Side-chain changes in a minibinder for a NifU family protein

A leucine near the amino terminus of the target lay in a small hydrophobic patch on a helix, with acidic side chains close by. The target was a SUF system NifU family Fe-S cluster assembly protein from Chloroflexota, or possibly one domain of it, and the binder was a helical design of 84 residues. Every structure and every effect on binding described here was predicted by computation, not measured.

Target sequence: MAESGLLEDLYREIILDHYRQPRNRDAAIEPTCSADGANPLCGDQVRIDVALDGDVIRNISFSGQGCSISQASASMMTEYVKGRTTAEALGGVDAFQQMMLTGEAPEIDGFDDIASLVGVAKFAARVKCASLGWKTLAQALAEGGGTVTTEDGSR

Starting binder sequence: QSLYKIIAETTARIKRDMARQLEEPRKRLRQELQQLQQSGNISPQQEQEMLREDLLYLYLITRLKFEAKQIMRAYENWRARQNQ

Co-folded model of the target and the binder:
């Protein structure tokens, strides 16, 4: 029973917690910007609604349907960015993307739950699931929102 | 409200204290491994022991943070039920 198995089990437990008790899912907010994202390979769909106060994310909500990884990742993302500036949130999007590219979890304050997704990096199809909410957030914070897809990094 | 704050602050203090107590042993072990690697005398067993120590540290810190958040959520749920 290796110590690495303990960490992997804890990571699974954290992912399941976010899937079964999602944060900020279907929250009633008055959004200032929004976007929709889809992963047509597995049918995942997400909508991100953001309520900005200046450059601060005062509130955020996600909705839609998807696999446990996409839902848990969206839950973790919303918990991380709520109360942060848009610049910090976009920095989080970049850090998440780097984690998926490198397979190494960053040491960023507030990324503890998100780091549980580090094992996803070795499964390309699961990377698209985990990334959907983050890419949709980036689109919502960009000009005018819209629809984003995780296919091959295209729109 | 004050109980939630006390729990959160206590949990954060325990997290910092554990990280501090474990940081120096981890740093020494990493420095020793680096010196052995530079000399070419490191065995696979020594390298694996170092990885095990790093994983154990990461596990302990991650578990503490997760449990602290679960305690806070349980308290918030209990508070919500009292206001029904």
């Amino acid at each position: 029973m290796a110590e690495s198995g303990l960490l992997e089990d804890l990571y699974r437990e954290i992912i399941l917690d976010h899937y079964r008790q999602p944060r900020n899912r279907d929250a009633a907010i008055e959004p200032t910007c929004s976007a929709d994202g889809a992963n047509p390979l597995c049918g995942d769909q997400v909508r991100i609604d953001v309520a900005l106060d200046g450059d601060v994310i005062r509130n955020i909500s996600f909705s839609g349907q998807g696999c446990s990884i996409s839902q848990a990742s969206a839950s973790m993302m919303t918990e991380y960015v709520k109360g942060r500036t848009t610049a910090e949130a976009l920095g989080g999007v970049d850090a998440f993307q780097q984690m998926m590219l490198t397979g190494e979890a960053p040491e960023i304050d507030g990324f503890d739950d998100i780091a549980s997704l580090v094992g996803v990096a070795k499964f390309a199809a699961r990377v698209k699931c985990a990334s959907l909410g983050w890419k949709t957030l980036a689109q919502a914070l960009a000009e005018g929102g819209g629809t984003v897809t995780t296919e091959d990094g295209s729109r | 409200q004050s109980l939630y704050k006390i729990i959160a602050e206590t949990t954060a203090r325990i997290k910092r204290d554990m990280a501090r107590q474990l940081e120096e042993p981890r740093k020494r072990l990493r420095q020793e491994l680096q010196q052995l690697q530079q000399s070419g005398n490191i065995s696979p067993q020594q390298e694996q022991e170092m990885l095990r120590e790093d994983l154990l540290y990461l596990y302990l810190i991650t578990r503490l943070k997760f449990e602290a958040k679960q305690i806070m959520r349980a308290y918030e749920n209990w508070r919500a039920r009292q206001n029904q």

Each variant was made from the best design so far, called the reference, and compared with it. The first reference was the starting design, which could not be placed reliably on the target. Residues belong to the binder unless assigned to the target.

1. The first variant carried alanine in place of Arg52 and methionine in place of Phe66, two residues of the second helix whose partners were unknown. The change was predicted to hurt binding, and the starting design remained the reference. A positive charge and an aromatic ring were gone, but without a dependable pose the loss could not be traced to either.

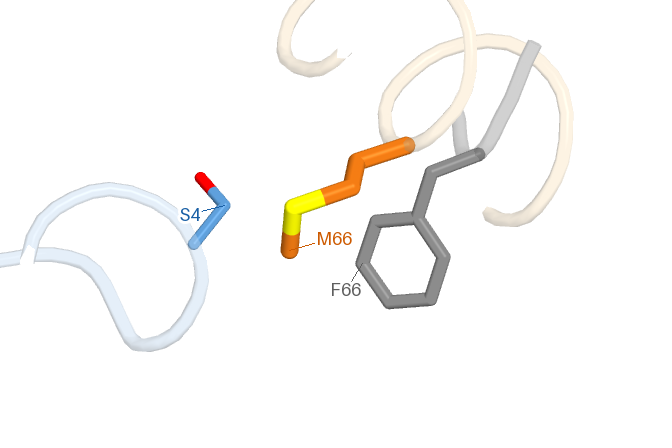
Methionine (orange) in place of Phe66 (gray), with target Ser4 (blue) and the reference overlaid on the variant's pose. Each close-up shows one of several predicted models, with close polar atoms joined by dashes; the text counts only contacts that most of the models share.

2. Lysine replaced Arg52, tyrosines replaced Leu55 and Leu58, and tryptophan replaced Lys69, all at second-helix sites with no established contacts. With these mutations, the binder was expected to bind less tightly, and they were dropped. Large aromatic rings can bury much surface, but adding three produced no well-defined interface.

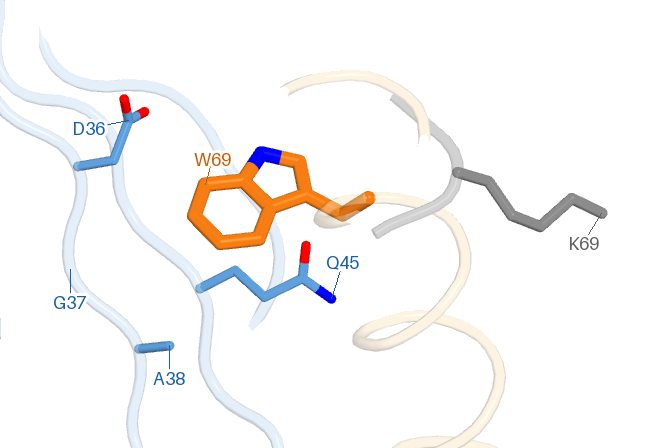
Tryptophan in place of Lys69, with target Asp36, Gly37, Ala38 and Gln45, overlaid in the variant's pose.

3. This variant had glycine in place of Arg52, valine in place of Leu55, glutamate in place of Lys65 and threonine in place of Arg73. What these second-helix residues had touched was uncertain. The set appeared detrimental to predicted binding and was not kept. No contacts could be assigned, although glycine and the beta-branched valine and threonine generally suit a helix less well than the residues they displaced.

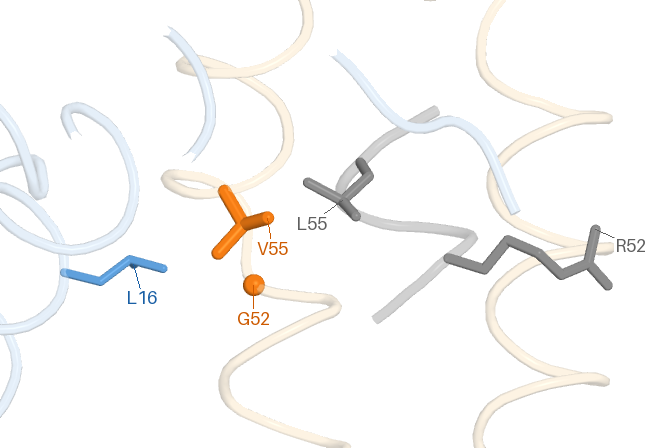
Valine in place of Leu55 and glycine in place of Arg52, with target Leu16, overlaid in the variant's pose.

4. Along the same helix, still without known partners, Leu58 became phenylalanine, Arg63 lysine, Lys69 serine and Arg73 alanine. Under these mutations, the modelled interface became weaker, so the reference stood. The pose remained unresolved. Losing two positive charges may have reduced attraction to an acidic target.

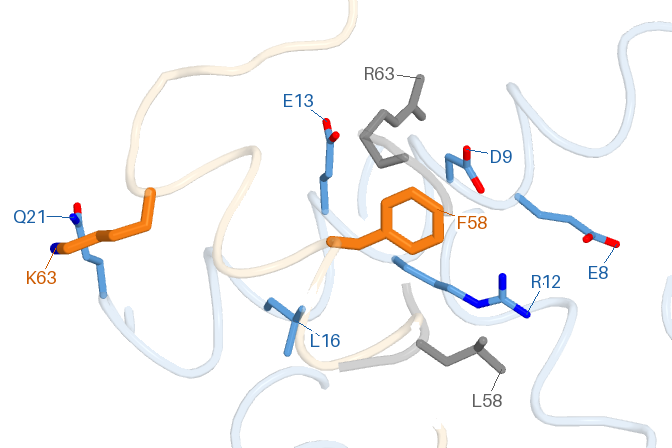
Phenylalanine in place of Leu58 and lysine in place of Arg63, with target Asp9, Arg12, Glu13 and Leu16, overlaid in the variant's pose.

5. Tyrosine went in place of Lys69 and tryptophan in place of Arg73, a turn apart on the second helix and both without defined contacts. The change hurt computed binding and was discarded. Two flexible cations had been exchanged for neutral rings, but no trustworthy pose showed whether charge or bulk mattered.

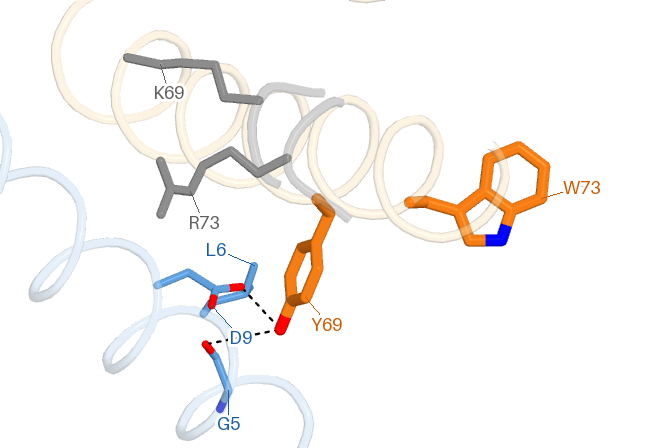
Tryptophan in place of Arg73 and tyrosine in place of Lys69, with target Gly5, Leu6 and Asp9, overlaid in the variant's pose.

6. Proline replaced Leu58 and isoleucine replaced Phe66, hydrophobic residues of the second helix whose packing was undetermined. With this pair, the binder was expected to bind less tightly, and neither was retained. Its placement stayed uncertain. Proline lacks the backbone amide hydrogen that a helix uses for hydrogen bonding, so distortion was plausible, though its effect was not isolated.

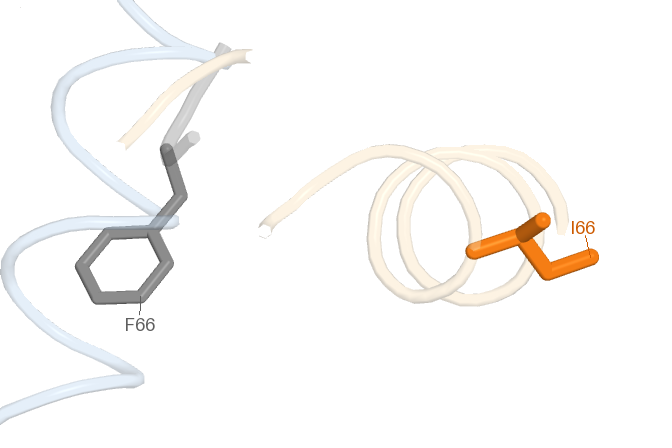
Isoleucine in place of Phe66, overlaid in the variant's pose, with no target residue near enough to draw.

7. The next variant put tyrosine in place of Lys65 and glutamine in place of Arg73, second-helix residues with no assigned partner. The pair appeared detrimental to modelled binding and was set aside. Each mutation removed a positive charge, a possible cost that no reliable structure was available to confirm.

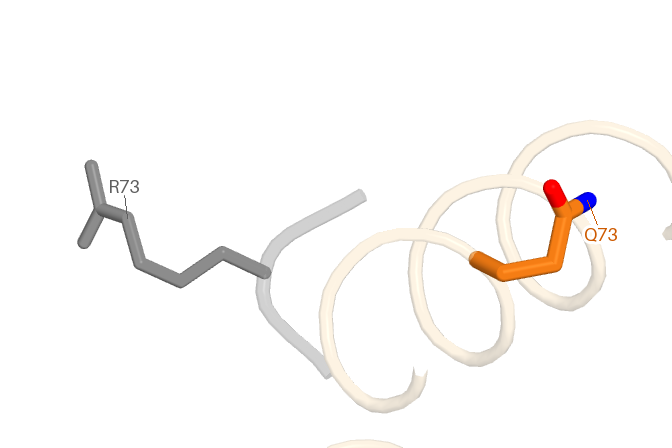
Glutamine in place of Arg73, overlaid in the variant's pose, with no target residue within drawing range.

8. Phe66 became glutamine and Lys69 became threonine, on one side of the second helix where contacts were unknown. Under these mutations, the interface was predicted to weaken, and the reference was unchanged. The variant gave up both hydrophobic surface and charge, but its pose was too doubtful to explain the result.

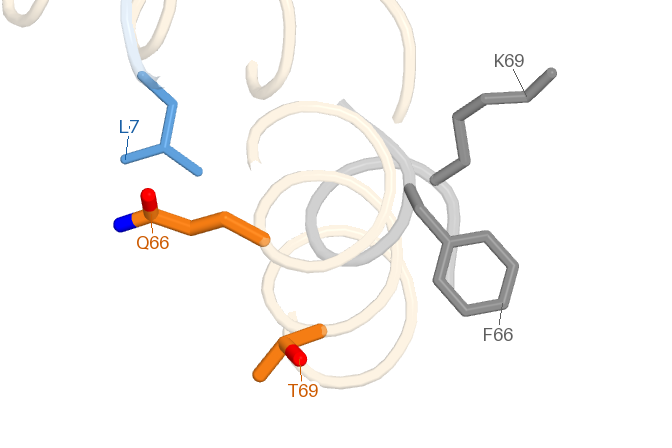
Glutamine in place of Phe66 and threonine in place of Lys69, with target Leu7, overlaid in the variant's pose.

9. Isoleucine took the place of Arg63 and asparagine that of Lys65, neither of which had a settled contact. This second-helix change was computed to hurt binding and was not carried forward. No clear binding mode emerged, and the removal of two basic side chains offered only a tentative explanation.

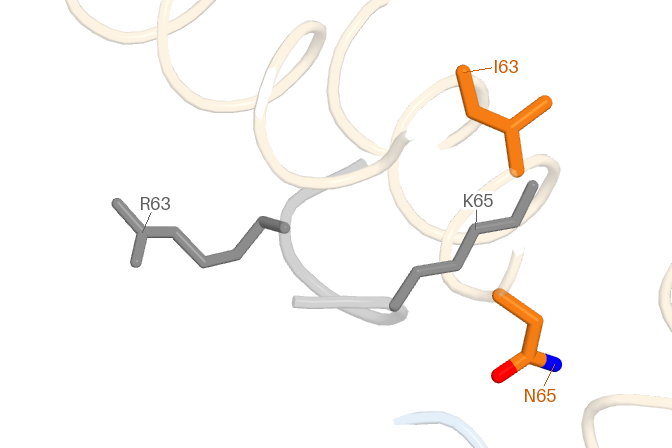
Isoleucine in place of Arg63 and asparagine in place of Lys65, overlaid in the variant's pose, with no target residue close enough to show.

10. Farther along that helix, asparagine replaced Gln70 and aspartate replaced Arg73, again at sites with unidentified partners. With these mutations, the binder was expected to hold the target less tightly, and both were dropped. Reversing a charge could have brought repulsion from the target's carboxylates, but the uncertain pose identified no such pair.

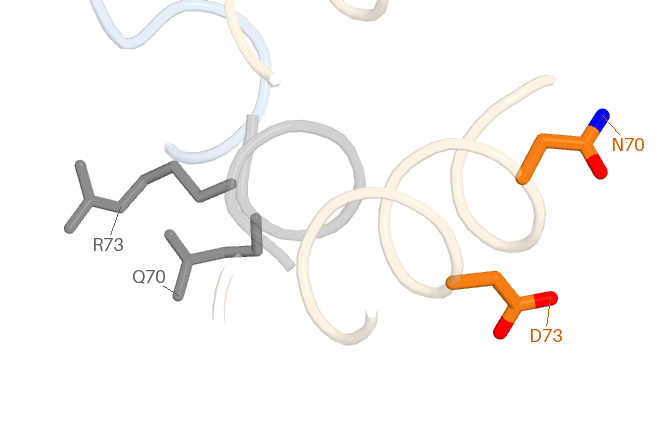
Aspartate in place of Arg73 and asparagine in place of Gln70, overlaid in the variant's pose, with no target residue in range.

11. This variant carried tyrosine in place of Arg63 and glycine in place of Arg73, two second-helix arginines of undefined role. The mutations appeared detrimental to computed binding, leaving the reference as it was. No dependable contacts were found. Lost charge or a helix loosened by glycine might have contributed.

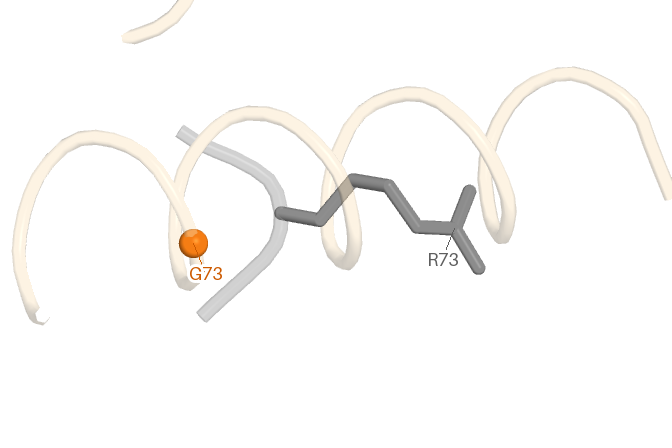
Glycine in place of Arg73, overlaid in the variant's pose, with no target residue near enough to appear.

12. Asparagine replaced Tyr59 and isoleucine replaced Lys69 on the second helix, where neither had an established neighbour on the target. Under this pair, the predicted interface became weaker, and the variant was discarded. Asparagine offers much less packing surface than tyrosine, but the complex was too poorly defined to assign a cause.

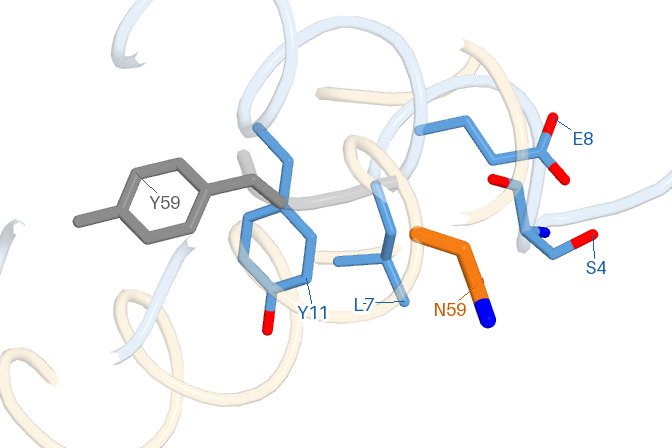
Asparagine in place of Tyr59, with target Ser4, Leu7, Glu8 and Tyr11, overlaid in the variant's pose.

13. Alanine went in place of Gln31 in the first helix, glutamine in place of Asn41 in the loop, and aspartate and glutamine in place of Ala74 and Asn77 in the second helix. None had known contacts. The combined change was predicted to hurt binding and was not kept. The pose was again indeterminate, and the result went unexplained.

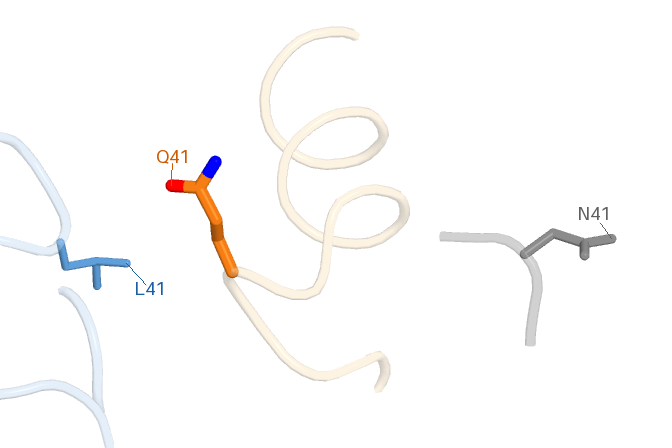
Glutamine in place of Asn41, with target Leu41, overlaid in the variant's pose.

14. Leu55 became phenylalanine, Tyr59 tryptophan, Phe66 asparagine and Gln70 lysine, along a stripe of the second helix with unresolved contacts. With these mutations, the binder was expected to bind less tightly, and the starting design stayed the reference. Enlarging two side chains while removing another's ring may have spoiled the fit, though no credible pose supported this.

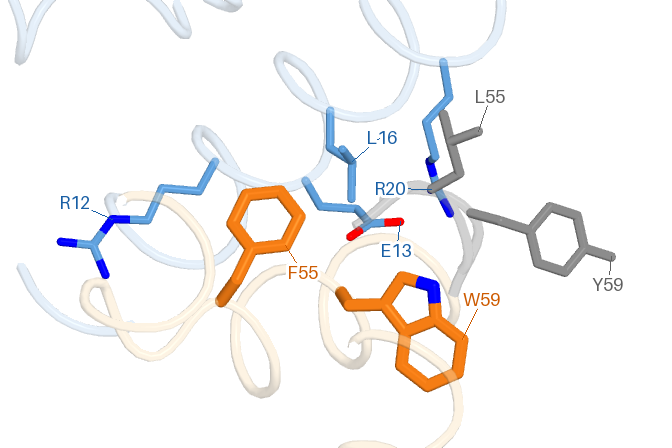
Tryptophan in place of Tyr59 and phenylalanine in place of Leu55, with target Arg12, Glu13, Leu16 and Arg20, overlaid in the variant's pose.

15. Methionine replaced Glu53 and arginine replaced Lys65, two second-helix residues with no assigned partners. The pair appeared strongly beneficial to predicted binding, and this variant became the reference. The binder now adopted a well-defined pose, in which Arg65 formed a salt bridge with target Asp112, while Met53 made no persistent contact with the target. The salt bridge was the visible explanation, but lysine can also pair with aspartate. Replacing Glu53 may have eased repulsion from the acidic target or stabilized the binder's own helix, neither of which requires direct contact. Because the mutations came together, neither could take the credit alone.

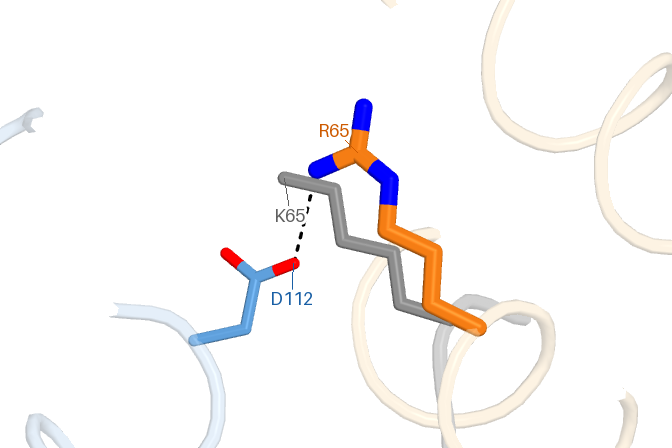
Arginine in place of Lys65, with target Asp112.

16. The new reference received alanine in place of Gln31, isoleucine in place of Leu55, lysine in place of Arg65 and aspartate in place of Ala74. Leu55 had rested against target Glu3 and Ser4, and Arg65 had paired with target Asp112, whereas the other two had no lasting contacts. Under these mutations, the modelled interface became stronger, and all four passed into the reference alongside Met53. Ile55 kept both earlier contacts and also reached target Leu7. Lys65 lay against target Asp112 and preserved the salt bridge, while Ala31 and Asp74 did not steadily engage the target. Elsewhere, Phe66 lost its contact with target Leu10, and Gln70 its hydrogen bond to target Asp17. The added hydrophobic packing of Ile55 was a plausible source of the gain, although it was not tested alone. Arginine was evidently dispensable at position 65 in this background. Ala31 and Asp74 had also been part of the unfavorable variant 13, a reminder that a group's outcome need not apply to each member.

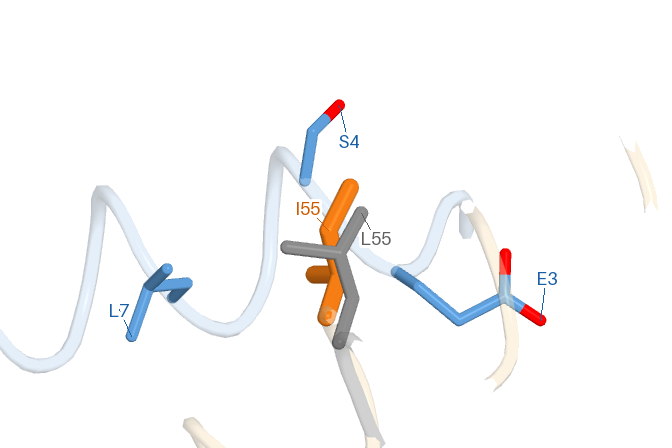
Isoleucine in place of Leu55, with target Glu3, Ser4 and Leu7.

17. Lysine replaced Leu56, phenylalanine replaced Arg63, histidine replaced Lys65 and tryptophan replaced Arg73, all on the second helix. Leu56 had touched target Glu3, and Arg63 had lain against target Leu10 while pairing with target Glu13. Lys65 had bridged to target Asp112, and Arg73 to target Asp17, although Arg73 also pressed against the like-charged target Arg23. The change was predicted to hurt binding severely, and variant 16 remained the reference. The binder could no longer be placed with confidence. The likeliest reason was the removal of three salt-bridging side chains at once, since phenylalanine and tryptophan carry no charge and histidine is mostly uncharged at neutral pH. Added bulk or the loss of Leu56 could also have contributed.

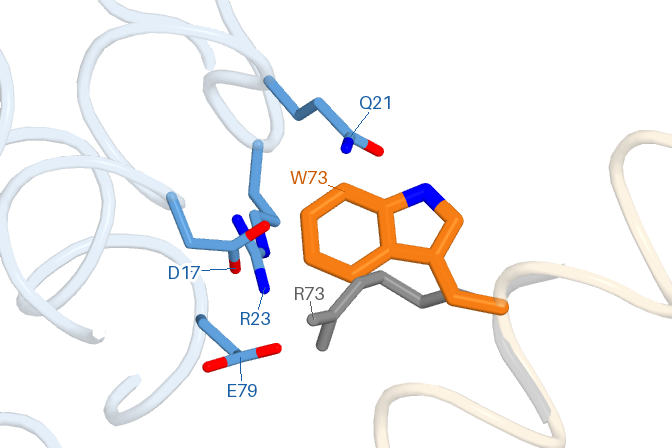
Tryptophan in place of Arg73, with target Asp17, Gln21, Arg23 and Glu79 and the variant overlaid on the reference's pose.

18. On the same helix, valine went in place of Leu58, leucine in place of Arg63, and histidines in place of Phe66 and Arg73. Leu58 had contacted target Leu7, and Phe66 had covered target Glu13, Ile14 and Asp17. The arginines had supplied the salt bridges to target Glu13 and Asp17. With these mutations, the binder was expected to bind less tightly, and the reference stood. Val58 still met target Leu7 and Leu63 still met target Leu10, but both salt bridges were gone, and His73 only grazed target Gln21. His66 sat against target Ile14, Asp17 and Asp113, forming hydrogen bonds to both aspartates. In addition, Arg52 gained a salt bridge with target Glu3, and Lys69 gained packing against target Glu79. These new contacts apparently did not make up for the lost ion pairs and the reduced hydrophobic surface, though the share of each mutation was unknown.

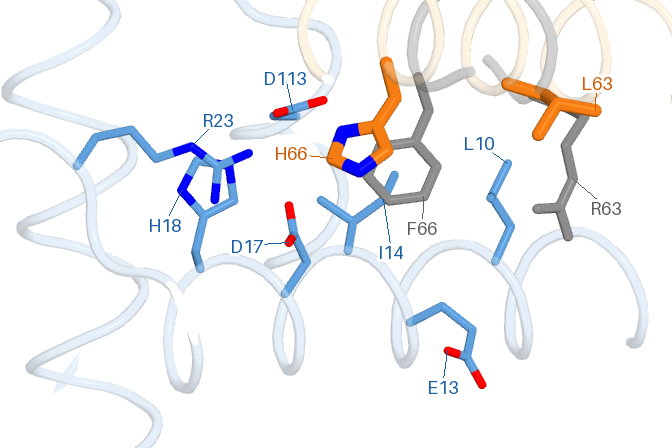
Histidine in place of Phe66 and leucine in place of Arg63, with target Leu10, Glu13, Ile14, Asp17 and Asp113.

The best design overall was variant 16, which had a confidently modelled interface and was predicted to bind far better than the starting design. It differed from the start by Ala31, Met53, Ile55 and Asp74, position 65 having returned to lysine.

Final binder sequence: QSLYKIIAETTARIKRDMARQLEEPRKRLRAELQQLQQSGNISPQQEQEMLRMDILYLYLITRLKFEAKQIMRDYENWRARQNQ

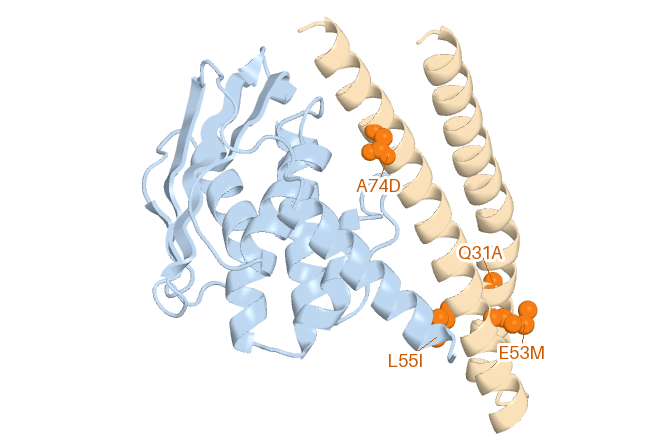
The whole final complex, with the target in pale blue, the binder in pale orange and the side chains that differ from the start as orange spheres.

Taken together, the predictions favored a helix that laid nonpolar surface along the target's amino-terminal patch. Ile55 and Leu58 met target Leu7, Tyr59 spanned target Leu6, Leu7 and Leu10, Thr62 touched target Leu10, and Phe66 covered target Ile14. At one end, Arg52, Ile55 and Leu56 gathered around target Glu3. The preferred design thus had aliphatic side chains at positions 55, 56 and 58 and aromatic ones at 59 and 66.

Around this core, the predictions favored long, positively charged side chains matched to the target's acids. Arg63 paired with target Glu13, Lys65 with target Asp112, Lys69 with target Glu79 and Asp113, and Arg73 with target Asp17, while Arg30 reached from the first helix to target Glu107. Either lysine or arginine made the bridge at position 65. Every design with a defined pose also had methionine in place of Glu53, although no steady contact explained its role.

The predictions disfavored variants that traded the basic residues at positions 63, 65, 69 and 73 for neutral or acidic ones, replaced Tyr59 or Phe66, or put proline or glycine into the binding helix. Since every variant combined several mutations, these preferences were better supported as a pattern than as rules for any single position.